# A nanobody against a DUF4242 domain

A tryptophan on a helix marked the site on this target, a DUF4242 domain-containing protein from a Dehalococcoidia bacterium. Nonpolar residues and aspartates lay along the same helical stretch, with a strand nearby.

Target sequence: MGLYKVRRVVGELAQDEVDAAALRSIWCLSDYPNVTWHHSMWDKEAGELICLYEAPNEEIIREHAEAARLPCDEVREVSFIDPQEYLHG

Starting nanobody: QVQLVESGGGSVQAGGSLRLSCAASGVTLSSAHTGWFRQAPGKQREFVAAIKSRGGSTYYADSVKGRFTITRDNAKNTMYLQMDSLKPEDTAVYYCNAFRQIGYNKYAFYWGQGTQVTVSS

Predicted complex (target, then binder):
């Protein structure tokens, strides 16, 4: 299991197109029980989505993207830094 | 127990119409995200149309926009797919689906058993 950043070049989208993409993404997770979508950042000016996924490997993320009809321009394993981990005290 | 039961499939000539129904029990369709998928032999299952739980907004795959209409009758707890101007490429098994969020990044998915649609040229 790893944490992955997924960059998607989507161009100019309306909110309803983003909603449709999100619904498609979630529906396809029924075929990928070991894949978790955490959240995404939508950079409207760049026309990009940056999505954060937990998955066994990069290939599963690319398979999910193909099934959901989503662009998958870059997939990279990353580490998440959470400020809450530094509040023990 | 959740059940989704499709009906209305069959054979039709190109240019014809069919209306699919999905009757639900054990889940309230208006409180779930609901939709239709299809799968042709040898191809991946593909999204067709959806209704979002909140607001009831509808969404369509580009390949069916302007030809298919998804609706939901909340009183009957039934979802419909009106398919007009059918093409041979629409030939597939059509599945209705619903999902609800049941926790952080956790979903319950419900699938029907499918109904065959065959469009002859």
């Amino acid at each position: 299991m790893g944490l992955y950043k997924v960059r998607r070049v989507v161009g100019e989208l309306a909110q309803d197109e983003v909603d449709a993409a999100a619904l498609r993404s979630i529906w396809c997770l029924s075929d990928y029980p070991n894949v978790t979508w955490h959240h995404s950042m939508w950079d409207k000016e760049a026309g990009e989505l940056i999505c954060l996924y937990e998955a066994p490997n990069e290939e599963i993320i690319r398979e999910h993207a193909e099934a959901a009809r989503l662009p998958c321009d870059e997939v990279r394993e990353v580490s998440f830094i959470d400020p809450q981990e530094y509040l023990h005290g | 127990q959740v059940q989704l039961v499709e009906s209305g499939g069959g054979s039709v000539q190109a240019g014809g119409s069919l209306r699919l129904s999905c009757a639900a029990s054990g889940v309230t369709l208006s409180s779930a995200h609901t939709g239709w998928f299809r799968q042709a032999p040898g191809k991946q299952r593909e999204f067709v149309a959806a209704i979002k739980s909140r607001g009831g907004s509808t969404y369509y795959a580009d390949s069916v926009k302007g030809r298919f209409t998804i609706t939901r009758d909340n009183a009957k707890n039934t979802m419909y797919l009106q398919m007009d101007s059918l093409k041979p490429e629409d030939t597939a098994v059509y599945y209705c689906n619903a999902f609800r969020q049941i926790g952080y990044n956790k979903y319950a998915f419900y699938w029907g058993q499918g109904t065959q649609v065959t469009v002859s040229s």

All structures and effects on binding described here came from computation, not experiment. Residues are numbered sequentially along each chain, not by an antibody scheme.

At the start, the target's tryptophan, Trp27, was surrounded by the binder's Phe37 and Phe47 in the framework, Ala50 in CDR2, and Asn97, Phe99 and Phe109 in CDR3. Binder Tyr59 lay against the helix near target Asp19, while binder Tyr104 and Asn105 reached the strand. Each design was made by editing the best nanobody so far, the incumbent, and was compared with it.

## CDR3 and its neighbours

The first design combined T34G in CDR1 with R100T in CDR3 and was predicted to be harmless, though no improvement. Position 34 only grazed target Trp27 as either threonine or glycine, and position 100 had no lasting target contact before or after. Both seemed peripheral, and the starting nanobody remained the incumbent.

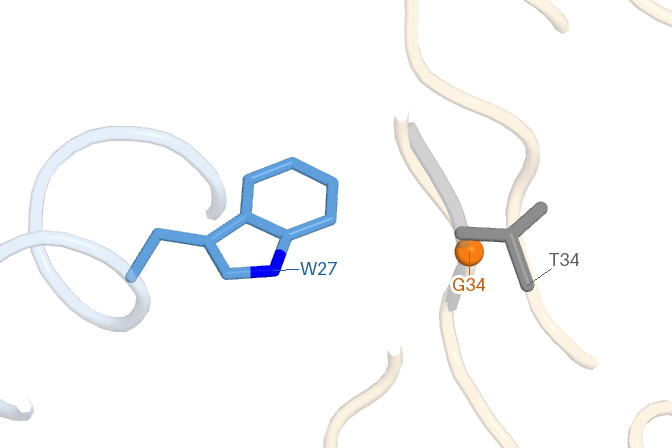
T34G beside target Trp27, with the old side chain in gray, the new one in orange and the target in blue. These views use one predicted model apiece and draw its polar contacts as dashes; the description keeps to bonds found in a majority of the models.

N105H with Y107M, both in CDR3, was expected to reduce affinity. Binder Asn105 had rested on target Thr36 and hydrogen-bonded to His38 and the Trp37 backbone, while binder Tyr107 had covered target Ile26. The variant could not be placed reliably, so either crowding by histidine or loss of the tyrosine ring might have been responsible. Both edits were dropped.

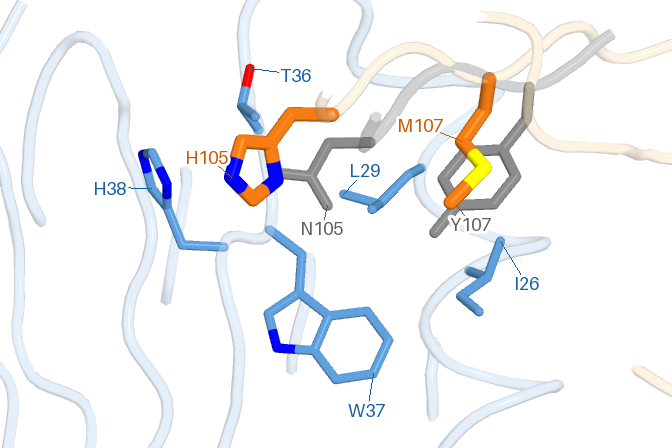
N105H and Y107M with target Ile26, Leu29, Thr36, Trp37 and His38.

On its own, Y107W was predicted to leave affinity about the same. Tryptophan lay against target Ile26 as tyrosine had, although binder Asn105 lost its hydrogen bond to target His38. The position apparently had room for a larger ring but gained nothing from it, and Tyr107 stayed.

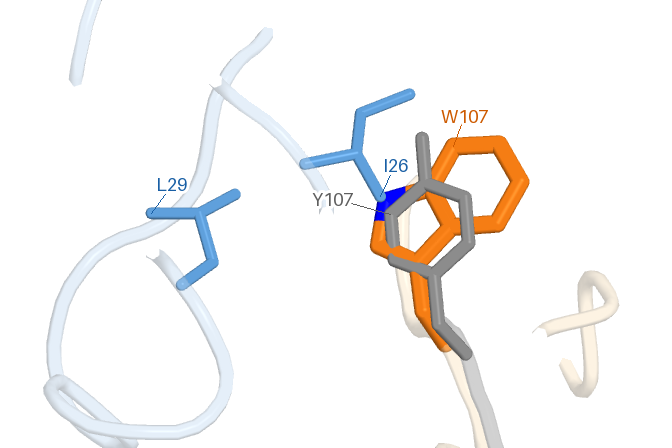
Y107W near target Ile26 and Leu29.

A design carrying N97R and F99L in CDR3 was expected to be a weaker binder. Asn97 had both touched and hydrogen-bonded to target Trp27, and Phe99 had spanned target Leu23, Ile26 and Trp27. No dependable pose emerged. A long, charged arginine and a smaller leucine could each have disturbed this largely nonpolar patch, and neither was kept.

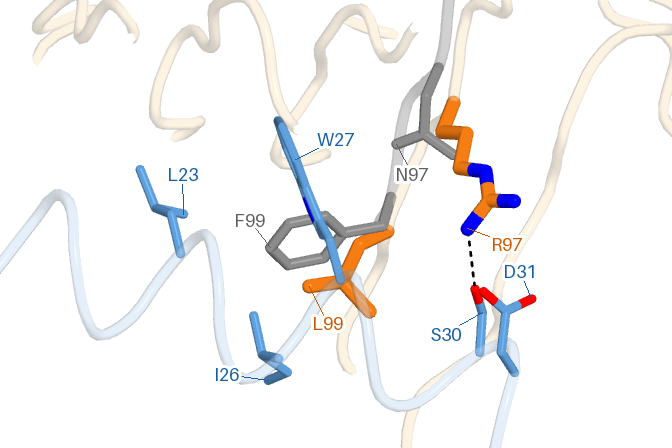
N97R and F99L with target Leu23, Ile26, Trp27, Ser30 and Asp31.

K52R in CDR2, together with N105S, was expected to enhance affinity. Lys52 had made no persistent contact, whereas Arg52 formed a salt bridge with target Asp19, a pairing that suits arginine's broad guanidinium group. Ser105 kept the hydrogen bond to the target's Trp37 backbone but let go of Thr36 and His38. The bridge from binder Arg45 to target Asp31 also disappeared. The new salt bridge was a plausible source of the gain, although the edits were not separated. This design became the incumbent.

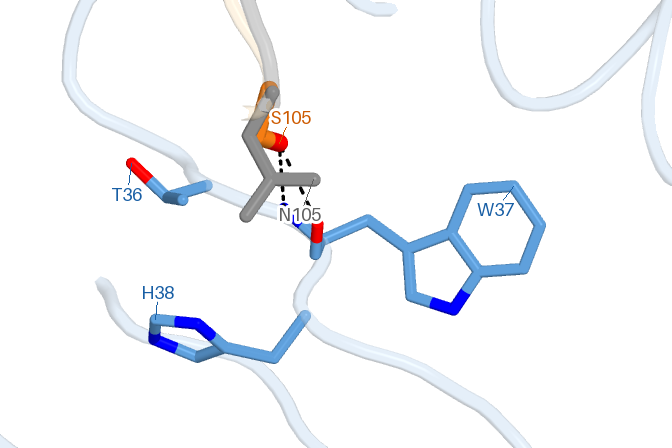
N105S beside target Thr36, Trp37 and His38.

## Along the target helix

Y59R in CDR2 and F109D in CDR3 were together predicted to be very harmful. Tyr59 had lain across target Asp16, Asp19, Ala20 and Leu23, hydrogen-bonding to Asp19. Phe109 had covered target Ile26, Trp27, Leu29 and Ser30. The model of the variant was uncertain, but exchanging these rings for charged groups probably sacrificed nonpolar contact. The incumbent stood.

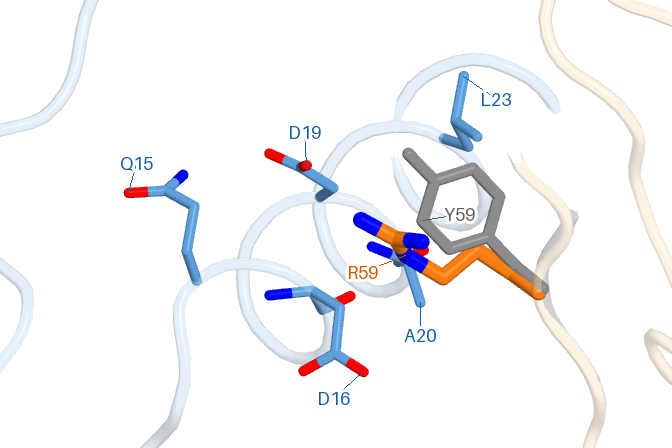
Y59R, overlaid on the earlier pose, with target Gln15, Asp16, Asp19, Ala20 and Leu23.

The next design, H33N in CDR1 plus Q101G in CDR3, was expected to be a stronger binder. Asn33 touched target Leu23 just as histidine had, and position 101 made no regular contact in either form. A salt bridge that the incumbent had made between binder Glu46 and target Arg69 was lost. These contacts did not explain the gain, but both edits were carried forward.

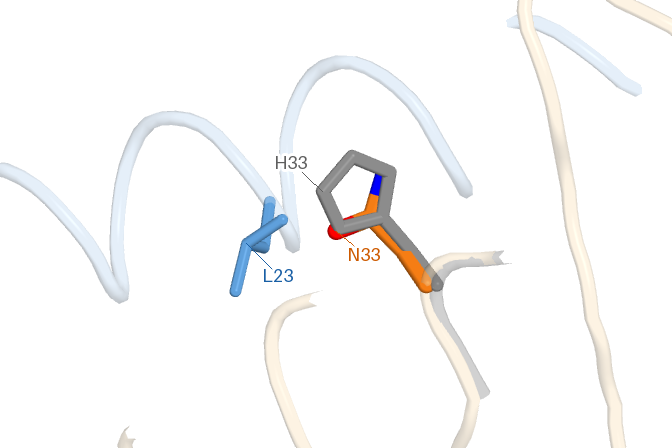
H33N next to target Leu23.

A50N in CDR2 with Y107L was expected to reduce affinity sharply. Ala50 had sat against target Trp27, and Tyr107 against target Ile26. With no trustworthy pose, the cause stayed open: a polar amide may have suited the indole's surroundings poorly, or leucine may have been an inadequate substitute for an aromatic ring. Neither edit survived.

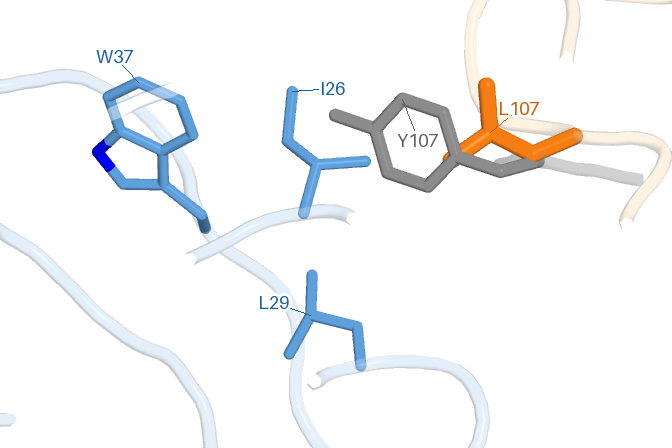
Y107L, overlaid on the earlier pose, with target Ile26, Leu29 and Trp37.

Pairing R52G with F109H was predicted to be very harmful. Glycine had no side chain to sustain the salt bridge with target Asp19, and histidine offered a smaller, more polar ring where phenylalanine had covered target Ile26, Trp27, Leu29 and Ser30. Either could have mattered, and the variant's position on the target was unresolved. The incumbent was retained.

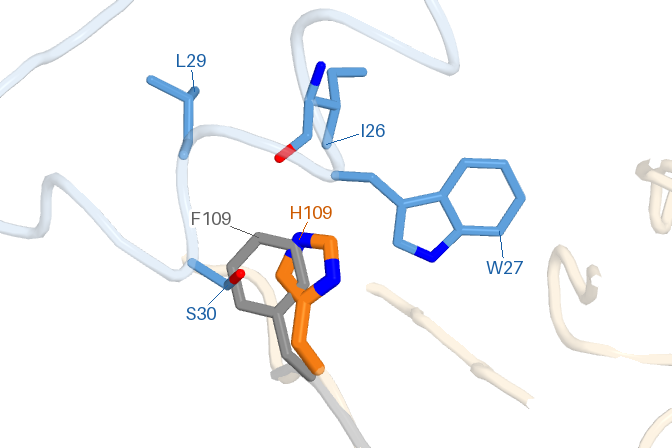
F109H, overlaid on the earlier pose, with target Ile26, Trp27, Leu29 and Ser30.

## Around target Leu23 and Trp27

With N33D and A50G, the nanobody was expected to be a much weaker binder. Asn33 had touched target Leu23, and Ala50 target Trp27. No reliable complex was obtained. Aspartate may have been unwelcome beside a leucine on an already acidic helix, while glycine removed the methyl group that had met the tryptophan. Both edits were discarded.

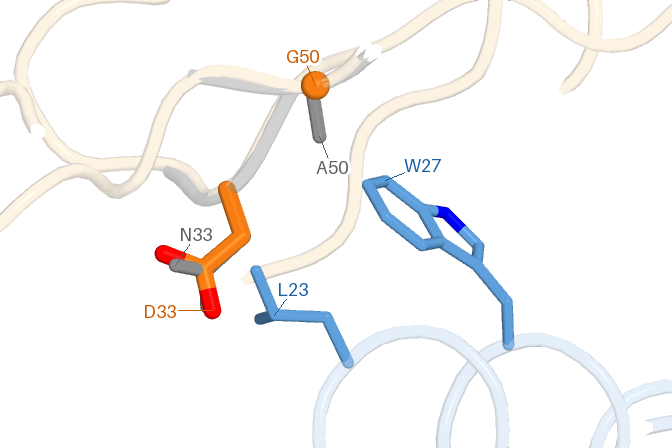
N33D and A50G, overlaid on the earlier pose, with target Leu23 and Trp27.

F99L, this time alone, was expected to reduce affinity greatly. Leucine still reached target Ile26 and Trp27 but lost Leu23, and the return of the bridge between binder Arg45 and target Asp31 did not compensate. Being nonpolar was apparently not enough here, since the span of the phenyl ring seemed to matter too. Phe99 stayed.

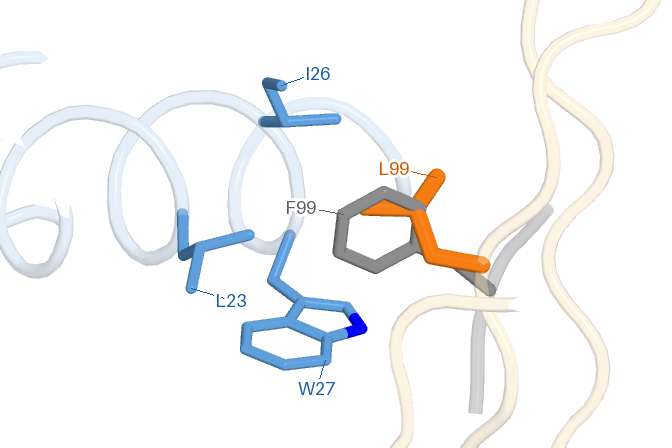
F99L with target Leu23, Ile26 and Trp27.

The single edit N97T was predicted to be very helpful. Like asparagine, threonine both touched target Trp27 and hydrogen-bonded to it. Elsewhere, binder Arg45 regained its salt bridge with target Asp31, and framework Trp111 gained a hydrogen bond to target Ser30. Threonine's compact combination of hydroxyl and methyl may have let the neighbouring framework settle more closely onto the helix. This design became the incumbent.

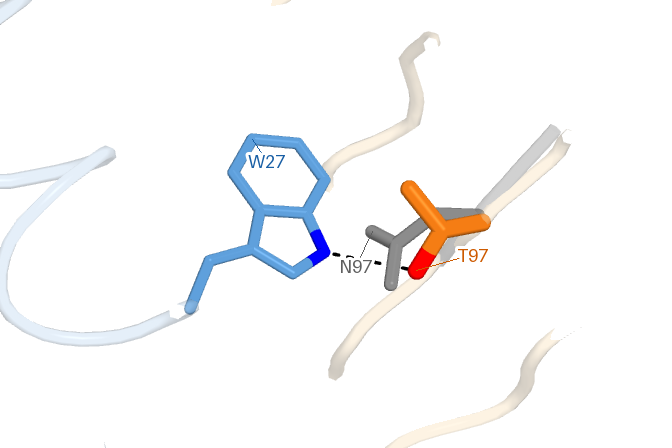
N97T against target Trp27.

## CDR2 and its neighbours

T34F with R52H was expected to give a weaker binder. Even phenylalanine at position 34 scarcely reached target Trp27. His52 touched target Leu23 but lacked arginine's salt bridge to Asp19. Histidine is shorter and usually uncharged, so the lost bridge was a likely cost, although the bulky Phe34 could also have contributed. The pair was not kept.

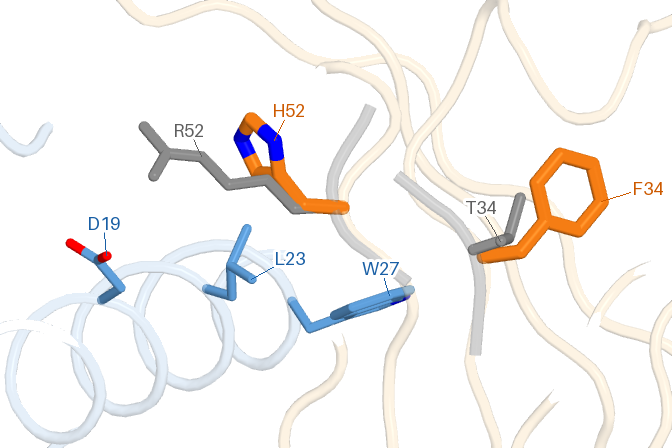
T34F and R52H with target Asp19, Leu23 and Trp27.

Y59Q and Y104N together were predicted to be very harmful. Gln59 kept only target Ala20, losing Asp16, Leu23 and the hydrogen-bonded Asp19. In CDR3, Asn104 lost the packing and hydrogen bond that tyrosine had made with target His38. Binder Tyr107 also lost a contact with target Leu29, and a new hydrogen bond from binder Lys106 to target Thr36 did not offset the losses. The amides seemed to lack the reach and surface of the tyrosines, which were retained.

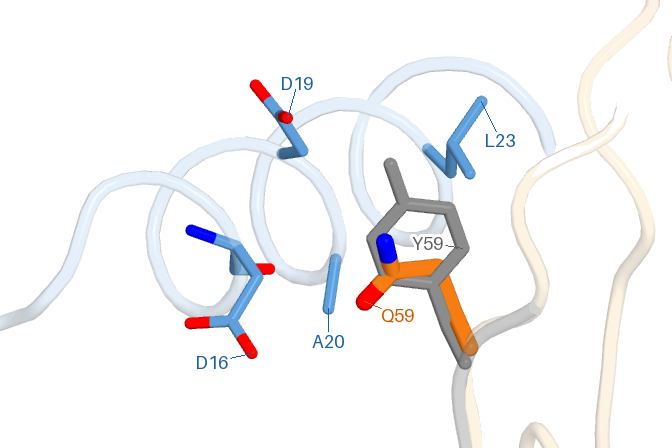
Y59Q with target Asp16, Asp19, Ala20 and Leu23.

When Y59Q was combined with A50L, the design was expected to be a far weaker binder. It had no credible pose. Glutamine presumably again failed to replace tyrosine along the helix, and leucine may have crowded target Trp27 where alanine had fitted. The incumbent was unchanged.

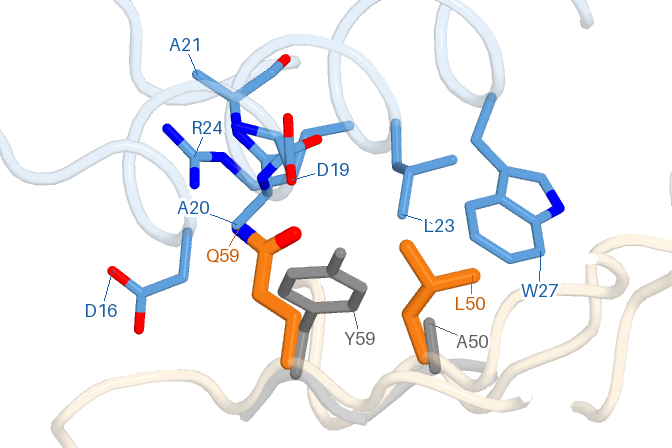
A50L and Y59Q, overlaid on the earlier pose, with target residues including Asp19, Ala20, Leu23, Arg24 and Trp27.

A50I with R52K was expected to reduce affinity. Ile50 reached target Leu23 as well as Trp27, and Lys52 kept the salt bridge to target Asp19 while also touching Leu23. Binder Asn33 gained contact with target Trp27, but binder Trp111 lost its hydrogen bond to target Ser30. The added contacts thus brought no net benefit, perhaps because isoleucine shifted the fit or lysine paired less well than arginine. Both edits were dropped.

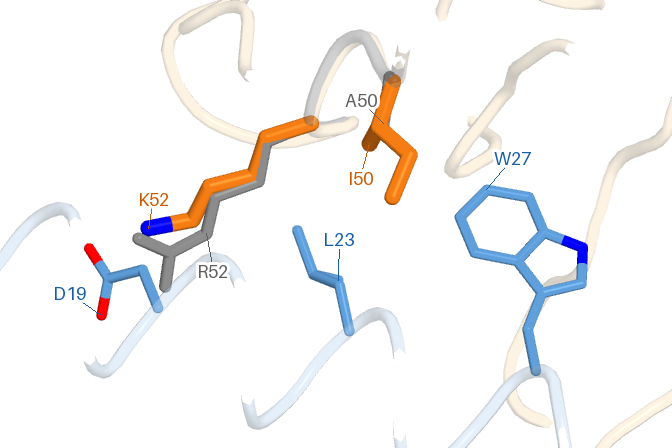
A50I and R52K with target Asp19, Leu23 and Trp27.

## CDR3 from helix to strand

By itself, F109L was predicted to be very harmful. Leucine held on to target Trp27 and Ser30 but lost Ile26 and Leu29. Binder Tyr107 also lost target Leu29, and binder Trp111 its hydrogen bond to target Ser30, though binder Tyr104 gained one to target His39. The phenyl ring appeared both to cover the helix and to support its neighbours, a reading consistent with the earlier aspartate and histidine designs. Phe109 remained.

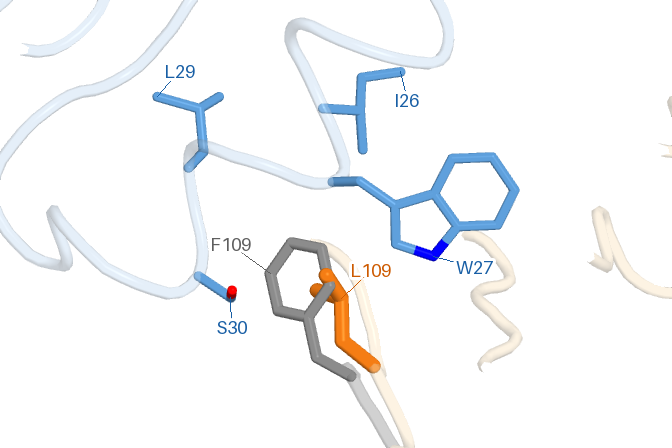
F109L with target Ile26, Trp27, Leu29 and Ser30.

S105G was predicted to be harmless, with no gain to displace the incumbent. The hydrogen bond to the target's Trp37 backbone vanished, and glycine merely brushed target Thr36. That bond evidently contributed little overall, perhaps because water could take its place at the edge of the interface.

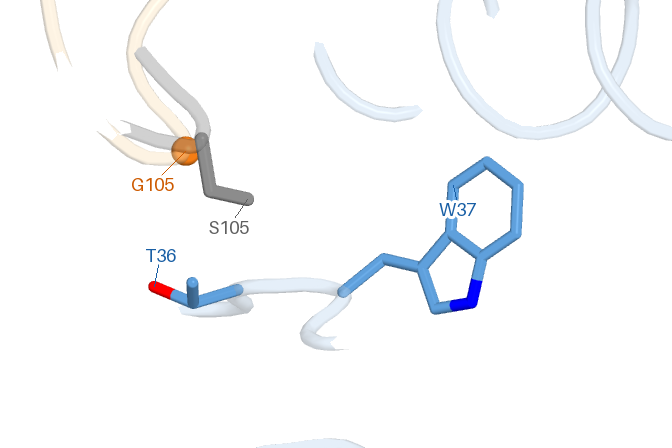
S105G near target Thr36 and Trp37.

Y59L with T97R was expected to reduce affinity severely, and no convincing pose was found. Leucine could not supply tyrosine's hydrogen bond to target Asp19, and arginine was probably too large for the place threonine had occupied against target Trp27. Their separate effects were unknown, and neither was kept.

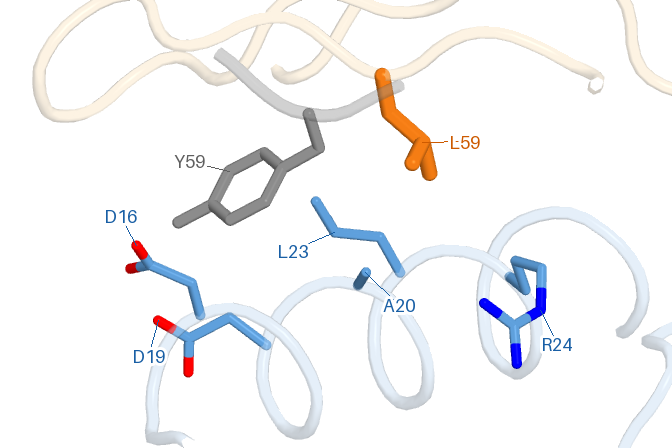
Y59L, overlaid on the earlier pose, with target Asp16, Asp19, Ala20, Leu23 and Arg24.

## The whole interface

The best design carried H33N, K52R, N97T, Q101G and N105S. Its interface was modelled with confidence, and it was expected to be a much stronger binder than the starting nanobody.

Final nanobody: QVQLVESGGGSVQAGGSLRLSCAASGVTLSSANTGWFRQAPGKQREFVAAIRSRGGSTYYADSVKGRFTITRDNAKNTMYLQMDSLKPEDTAVYYCTAFRGIGYSKYAFYWGQGTQVTVSS

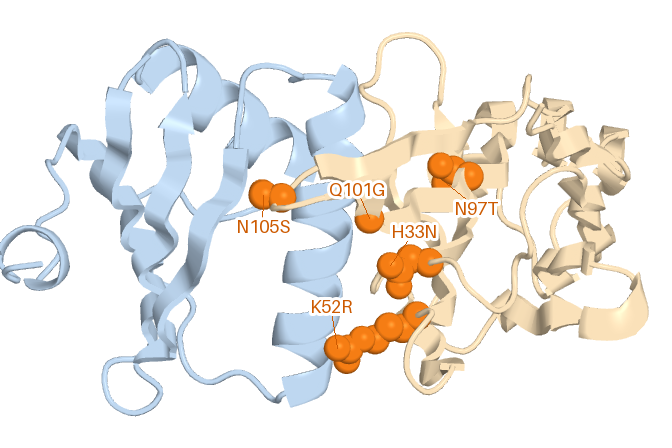
The final complex, with the target in pale blue, the binder in pale orange and side chains that differ from the start as orange spheres.

The predictions favored a close, largely aromatic fit around target Leu23, Ile26, Trp27 and Leu29. The clearest evidence came from single edits: binder positions 99 and 109 needed phenylalanine rather than leucine, and position 97 strongly preferred threonine to asparagine. Binder Phe37, Phe47, Trp111 and Arg45 added framework contacts, but were never edited.

Paired edits gave less certain support to binder Tyr59 and Arg52 at target Asp19, Ala50 against target Trp27, and Tyr104 at target His38. Binder position 107 accepted tyrosine or tryptophan, and position 105 serine or glycine.

On this target, the predictions favored keeping the broad rings on the helix, small side chains at binder positions 50 and 97, and a positive partner for target Asp19. They argued against shrinking those rings or bringing extra bulk or charge up against the target's Trp27.